Nanobody substitutions against a DUF2218 domain-containing protein

The target was a DUF2218 domain-containing protein from Alphaproteobacteria: MARSEARVAIESPARYLGQLCKHFAHRLPVTQEPGHGAIAFPMGLCLLEAEGGVLLLRAEAEDAAALEQVQEVVSRHLMRFSFRTPPEIAWVALGAA

The starting nanobody, numbered sequentially rather than by an antibody scheme, was: QVQLVESGGGLVQPGGSLRLSCAASGRSSSFISNRAMAWFRQAPGQGLEAVATIYPSGSLRYYADSVKGRFTISRDNSKNTLYLQMNSLRAEDTAVYYCAAVDRDGYYFDYWGQGTLVTVSS

Co-folded model of the target and the binder:
């Protein structure tokens, strides 16, 4: 089990949370509620929370290679959606639970 | 050619339990072993809702908030079979339940069963 998070400083974090969830919802398991969401990718999970100028992303997978794939897919799409004002996305490994 | 076949649906009273099975049949007896598997459901007049997802080893699972704590997704790779244990059933759980598998190298659920009906009613 591998986990990581990125705390993305971004304008309108709830809008990007919604955009990410809506983008994947037609083909993947997605939960979306006000201020939080979850996307079940084939290689792992991404949980999303929007709060006070921050989009919090939490990735979880069965191994480090799969975790990297989740991080890459989520980061790529967020960067695409935010192309006019790209945020910094830095994933930090979470310790053993 | 691989087919996903759900079974175990039926009529049950509120508070009851059911266990759904999804057997992968066809040319591969190990079809599910390297794939994420999921259960989806569709209530009458509603869109498709993701219920639960389980990853290849079974160590990681996802549940919709509406079923968390009541449903358990599991897999037996040696039997090429996916399961959904549904406890504490409620009227809102009434739906056709579908088994789905991701393409091994894909990003989407491309293999689907025909569905099994679960009715929760007094």
């Amino acid at each position: 089990m591998a986990r990581s998070e990125a705390r993305v400083a971004i304008e309108s974090p709830a809008r990007y949370l919604g955009q990410l969830c809506k983008h994947f919802a037609h083909r993947l398991p997605v939960t979306q509620e006000p201020g939080h969401g979850a996307i079940a990718f084939p290689m792992g999970l991404c949980l999303l929370e929007a709060e006070g100028g921050v989009l919090l992303l939490r990735a979880e997978a069965e191994d480090a290679a799969a975790l990297e794939q989740v991080q890459e897919v989520v980061s790529r799409h967020l960067m695409r959606f935010s192309f006019r004002t790209p945020p910094e996305i830095a994933w930090v490994a979470l310790g053993a639970a | 050619q691989v087919q996903l076949v759900e079974s175990g649906g039926g009529l049950v009273q509120p508070g009851g339990s059911l266990r759904l099975s999804c057997a992968a049949s066809g040319r591969s007896s190990s079809f599910i072993s390297n794939r994420a598997m999921a259960w989806f459901r569709q209530a009458p007049g509603q869109g498709l809702e993701a219920v639960a997802t389980i990853y290849p080893s079974g160590s990681l699972r996802y549940y919709a908030d509406s079923v968390k704590g009541r449903f358990t997704i599991s897999r037996d790779n040696s039997k090429n079979t996916l399961y959904l244990q549904m406890n504490s059933l409620r009227a809102e759980d009434t739906a056709v339940y579908y088994c789905a598998a991701v393409d091994r190298d894909g990003y989407y659920f491309d293999y689907w069963g025909q569905g099994t009906l679960v009715t929760v009613s007094s």

All structures and effects on binding described here were computed, and none has been tested by experiment.

1. The first substitution was Y107E, and predicted binding held. In the starting design, Tyr107 of the binder's CDR3 lay against target Met43 and Val73. Glutamate gave up those contacts and only grazed target Leu28 and Pro42, while binder Tyr62 lost touch with target Pro29. The hydrophobic contact made by the ring at 107 apparently contributed little. The starting design remained the parent, the design on which the next variant was built.

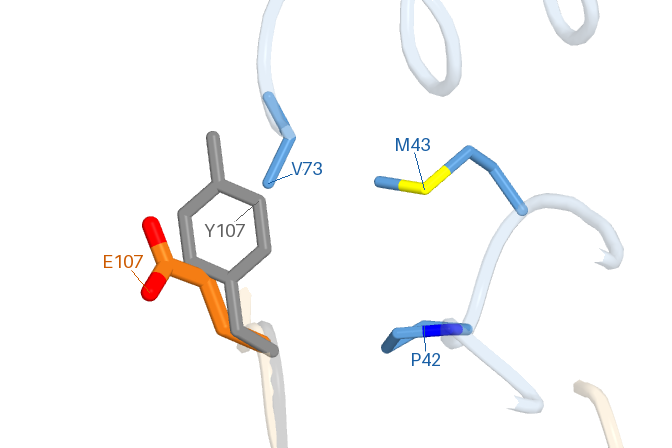
Y107E is shown with the old side chain in gray, the new one in orange, and target Pro42, Met43 and Val73 in blue. Dashes in these pictures mark polar contacts in a single prediction; the text follows the consensus of the predictions, so the two can differ.

2. Against the parent, the L60F variant lost heavily on predicted affinity. Leu60 in CDR2 had nestled among target Met1, Leu45, Glu60 and Ala61, with a backbone hydrogen bond to target Glu62. With phenylalanine, the binder could not be placed reliably on the target. Both residues are hydrophobic, so the larger, rigid ring was the likely difficulty.

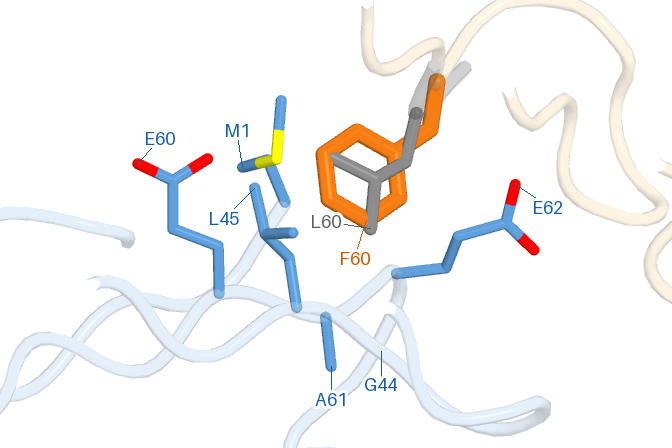
L60F is shown with target Met1, Leu45, Glu60, Ala61 and Glu62.

3. Under G58L, modeled binding was severely impaired. The backbone of Gly58 in CDR2 had formed a hydrogen bond with target Glu62, and the variant gave no dependable complex. Glycine allows tight turns that other residues find costly, so leucine may have distorted or crowded this part of the loop.

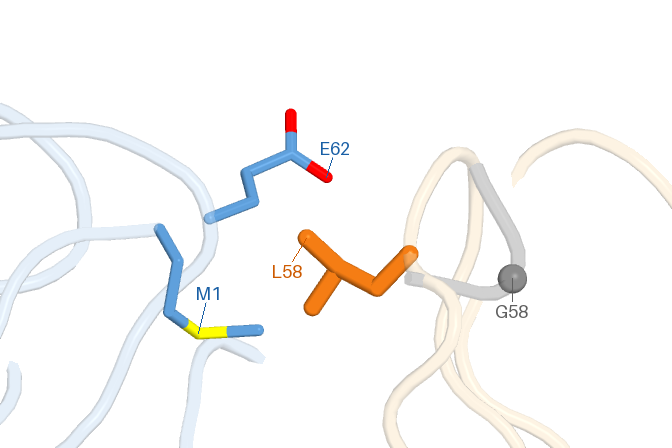
G58L is shown beside target Met1 and Glu62.

4. V102S counted as a predicted gain for binding, and this variant became the parent. Serine at this CDR3 position touched target Pro42, as valine had, and a salt bridge appeared between binder Asp110 and target Arg27. Since the local contact was unchanged, the benefit may have been indirect, with the loop settling more easily without valine's branch next to the backbone.

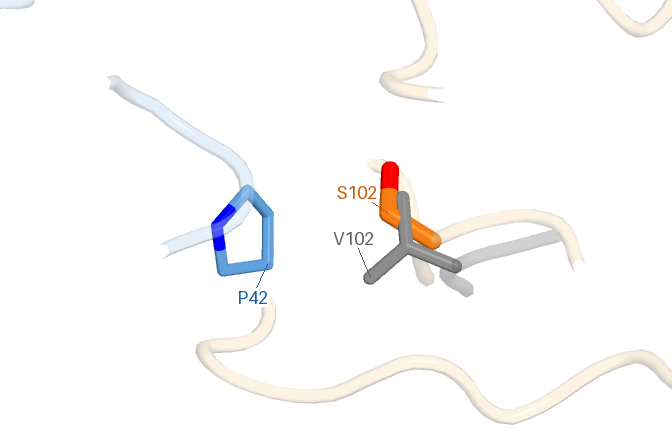
V102S is shown beside target Pro42.

5. With S102A, affinity was expected to stay about where it was, and the parent kept serine. Alanine maintained the contact with target Pro42, although the salt bridge from binder Asp110 to target Arg27 disappeared. This suggested that neither the serine hydroxyl nor that bridge was essential to the preceding gain.

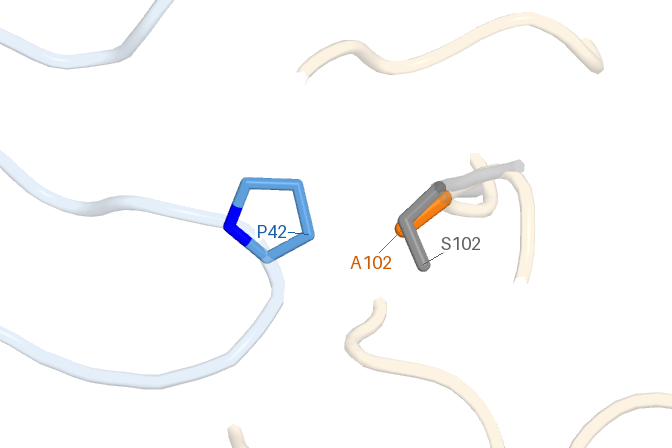
S102A is shown beside target Pro42.

6. The next substitution was Y55H, and predicted binding worsened sharply. Tyr55 in CDR2 had hydrogen-bonded to the backbone of target Phe41 and Gly44 while lying against the target's Phe41 to Leu45 stretch and Glu62. The histidine variant had no trustworthy binding arrangement. Histidine is aromatic and polar too, but it was probably too short to reproduce those bonds.

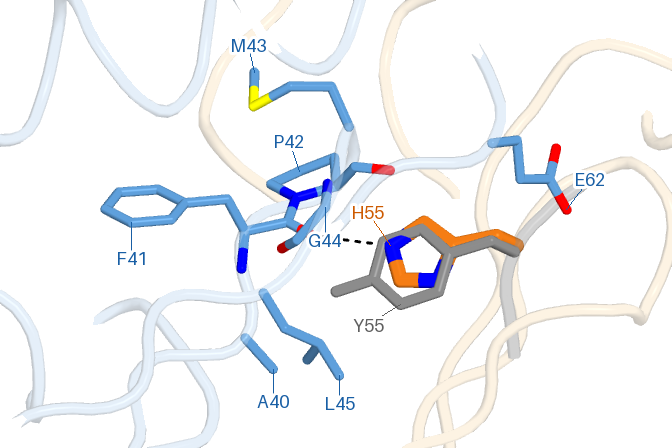
Y55H is shown with target Ala40 through Leu45 and Glu62.

7. Compared with the parent, the L60G variant fell far behind on computed affinity. Glycine removed the side chain that had rested against target Met1, Leu45, Glu60 and Ala61, and the binder's position became uncertain. Taken with L60F, this implied that the site needed hydrophobic filling of a particular size and shape.

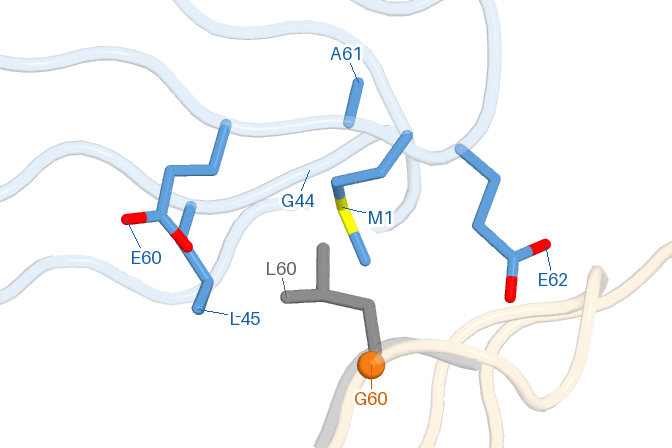
L60G is laid onto the earlier design's pose, with target Met1, Leu45, Glu60, Ala61 and Glu62.

8. Predicted binding under Y55M was greatly weakened. Methionine still reached target Pro42, Met43, Gly44 and Glu62, but it lost the packing against target Phe41 and Leu45 and the hydrogen bonds to the target backbone. A flexible hydrophobic chain evidently could not stand in for a flat ring carrying a hydroxyl.

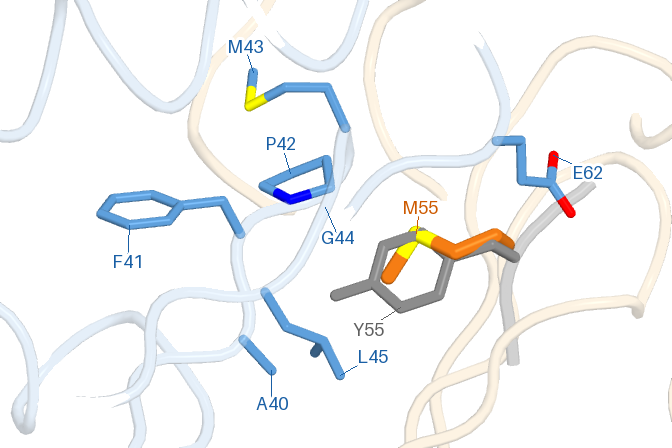
Y55M is shown with target Ala40 through Leu45 and Glu62.

9. S102R amounted to a non-event for modeled binding, so serine stayed. Arginine kept the contact with target Pro42 and added a hydrogen bond to target Gln69, while binder Phe109 also reached Pro42. The position thus had room for a long side chain, but the cost of ordering and partly desolvating arginine may have offset the added contacts.

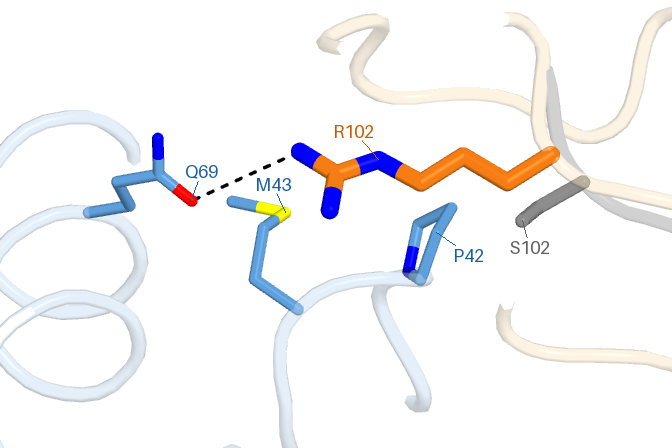
S102R is shown with target Pro42, Met43 and Gln69.

10. With R104E, affinity was predicted to change little, and the substitution was not kept. Neither arginine nor glutamate at this CDR3 position made a lasting contact with the target, which probably explained why even a reversal of charge was tolerated.

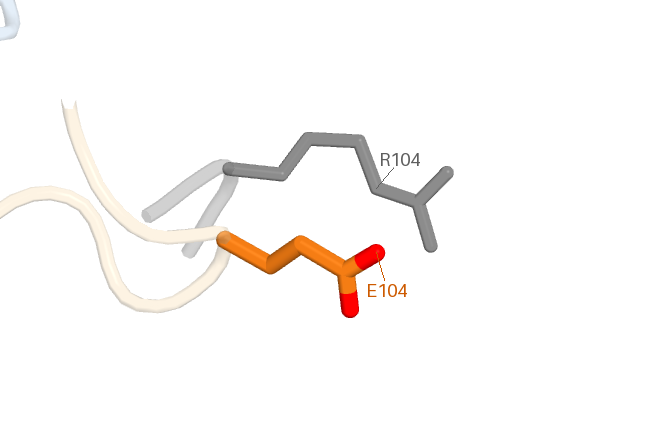
R104E is shown with no target residue close enough to draw.

11. For S30N, in CDR1, the computed result was that binding held, and the parent was unchanged. Neither serine nor asparagine engaged the target consistently. The salt bridge between binder Asp110 and target Arg27 again vanished without an evident penalty, another sign that it mattered little.

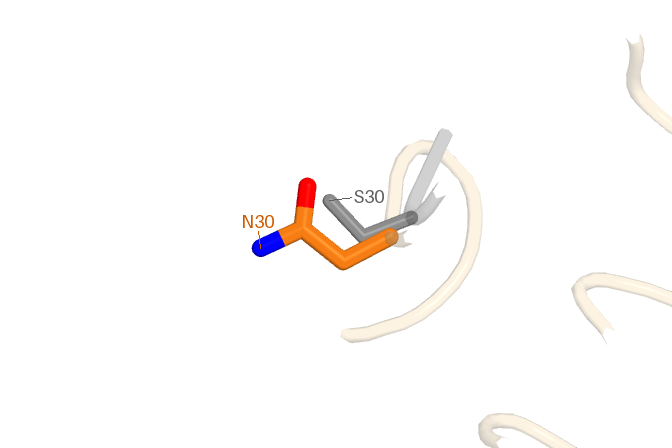
S30N is shown with no target residue near enough to appear.

12. Against the parent, the F109M variant won on predicted affinity and was carried forward. Phe109 in CDR3 had leaned on target Leu28 and Pro29. Methionine kept the Pro29 contact, and its backbone formed a hydrogen bond with the backbone of target Arg27, perhaps because the slimmer side chain let the main chains approach. Elsewhere, binder Tyr62 gained packing against target Thr31 and Leu47 and left Ala40, while binder Tyr55 and Leu60 both lost contact with target Leu45. The gain could therefore have reflected a wider adjustment as well as the new bond.

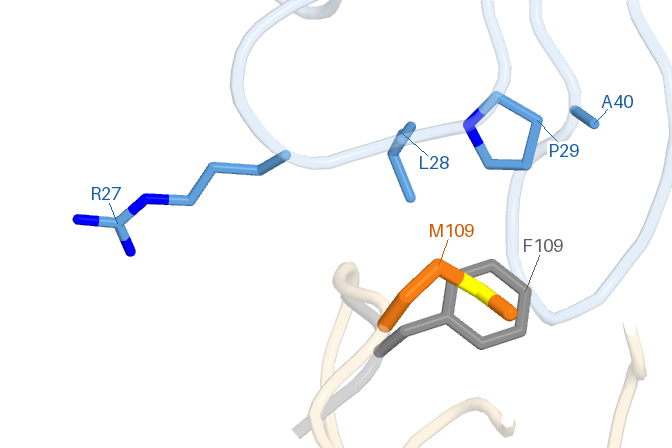
F109M is shown with target Arg27, Leu28, Pro29 and Ala40.

13. Under Y108R, modeled binding was improved, and this variant became the parent. Tyr108 in CDR3 had contacted target Arg27 and Leu28, whereas arginine lay against Arg27 alone. Binder Tyr107 regained contact with target Val73, and binder Tyr55 lost its packing against target Phe41 while keeping the hydrogen bond. Arginines can stack despite their like charges, but these contacts did not clearly explain the improvement.

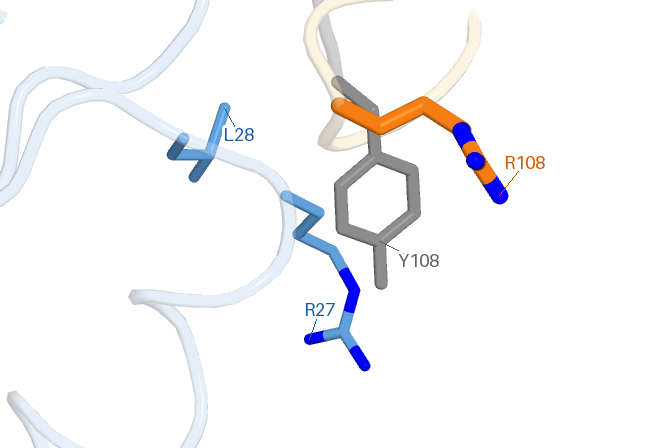
Y108R is shown beside target Arg27 and Leu28.

14. L60F, now made in the updated parent, registered as a large predicted loss for binding. Leucine had touched target Met1, Glu60 and Ala61, while phenylalanine touched Met1, Leu45, Glu60 and Glu62. At the same time, binder Gly58 and Ser59 lost their hydrogen bonds to target Glu62. The ring seemed to fit only by disrupting the neighboring polar network, which might also have accounted for the earlier L60F result.

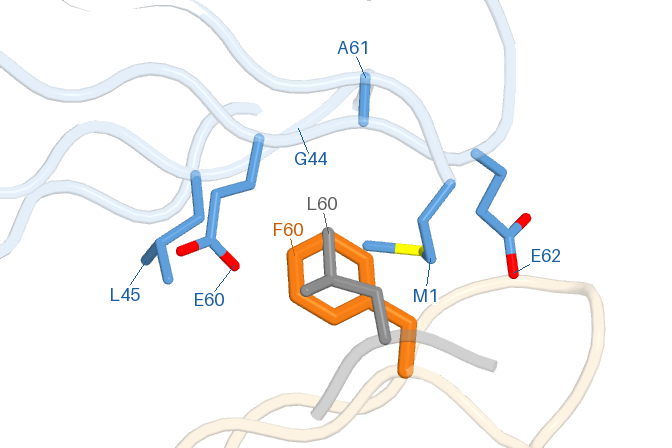
L60F is shown among target Met1, Leu45, Glu60, Ala61 and Glu62.

15. With Y55S, affinity was expected to fall steeply. The parent's tyrosine had bonded to the backbone of target Phe41 and Gly44 and covered target Pro42, Met43, Gly44 and Glu62. No convincing complex emerged with serine. It retained a hydroxyl, but presumably held it too close to the binder's backbone to reach the same partners.

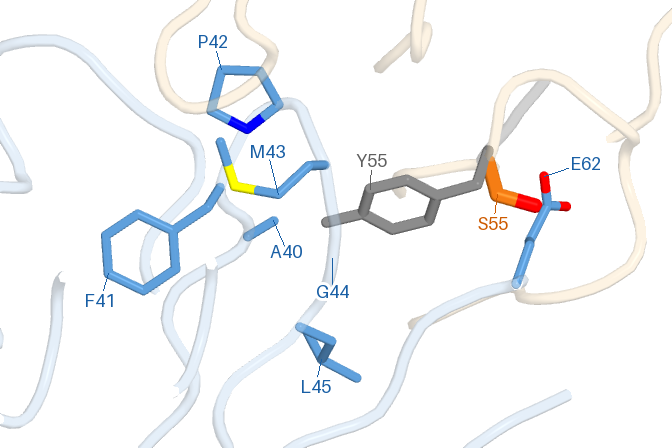
Y55S is laid onto the earlier design's pose, with target Ala40 through Leu45 and Glu62.

16. For Y55T, the prediction was that binding became far worse. The binder again could not be positioned with any certainty, leaving no new contacts to compare with those of tyrosine. Threonine's additional methyl group apparently supplied neither the reach nor the broad surface of the ring.

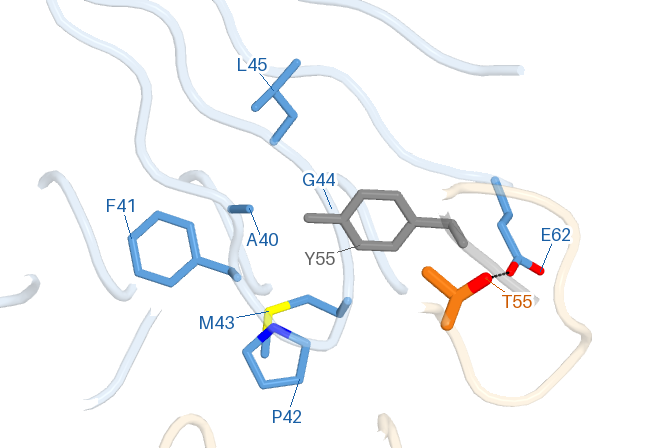
Y55T is shown with target Ala40 through Leu45 and Glu62.

17. Against the parent, the D103W variant lost on predicted affinity and was set aside. Both aspartate and tryptophan at this CDR3 position only brushed target Pro42, so the contacts did not explain the decline. An effect of the bulky indole on loop shape was one possibility.

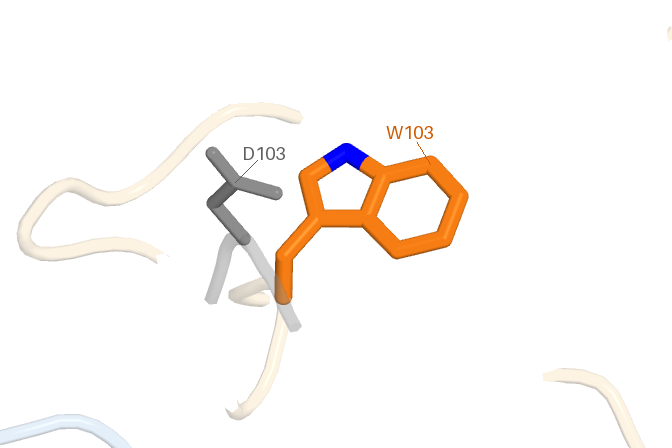
D103W is shown with no target residue close enough to draw.

The best design combined V102S+Y108R+F109M and was predicted to bind far better than the starting nanobody, with a confidently modeled interface. Its sequence was: QVQLVESGGGLVQPGGSLRLSCAASGRSSSFISNRAMAWFRQAPGQGLEAVATIYPSGSLRYYADSVKGRFTISRDNSKNTLYLQMNSLRAEDTAVYYCAASDRDGYRMDYWGQGTLVTVSS

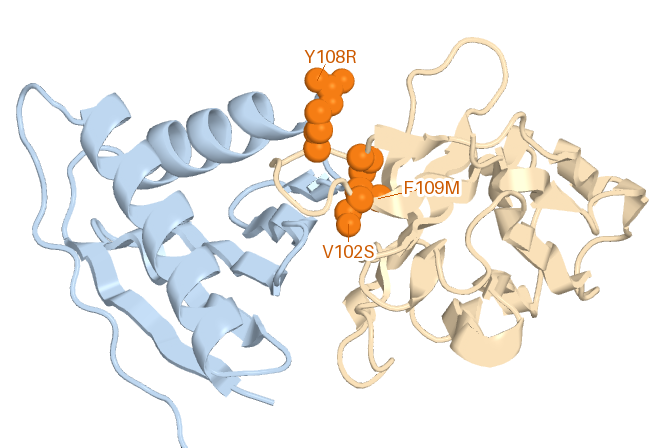
The whole final complex is shown with the target in pale blue, the binder in pale orange, and the side chains that differ from the start as orange spheres.

For this target, the predictions favored a binder anchored by CDR2. Position 55 called for tyrosine, whose ring lay along the target's Pro42 to Gly44 segment and whose hydroxyl could reach the target backbone. Position 60 favored leucine, a medium-sized aliphatic side chain, against target Met1, Glu60 and Ala61. Between them, the small binder residues Ser57, Gly58 and Ser59 held target Glu62 through hydrogen bonds. Binder Tyr62 near target Thr31, and framework Phe40 and Ala50 against target Pro29, extended the interface, although their preferences were not tested.

CDR3 offered the room for predicted improvement. The favored residues were serine at 102 beside target Pro42, with alanine or arginine about as good, arginine at 108 against target Arg27, and flexible methionine at 109 against target Pro29. Binder positions 104 and 107 tolerated glutamate without benefit. The predictions argued against replacing Tyr55 with a smaller polar or a flexible hydrophobic residue, against an aromatic ring or a missing side chain at 60, and against added bulk at 58 or 103.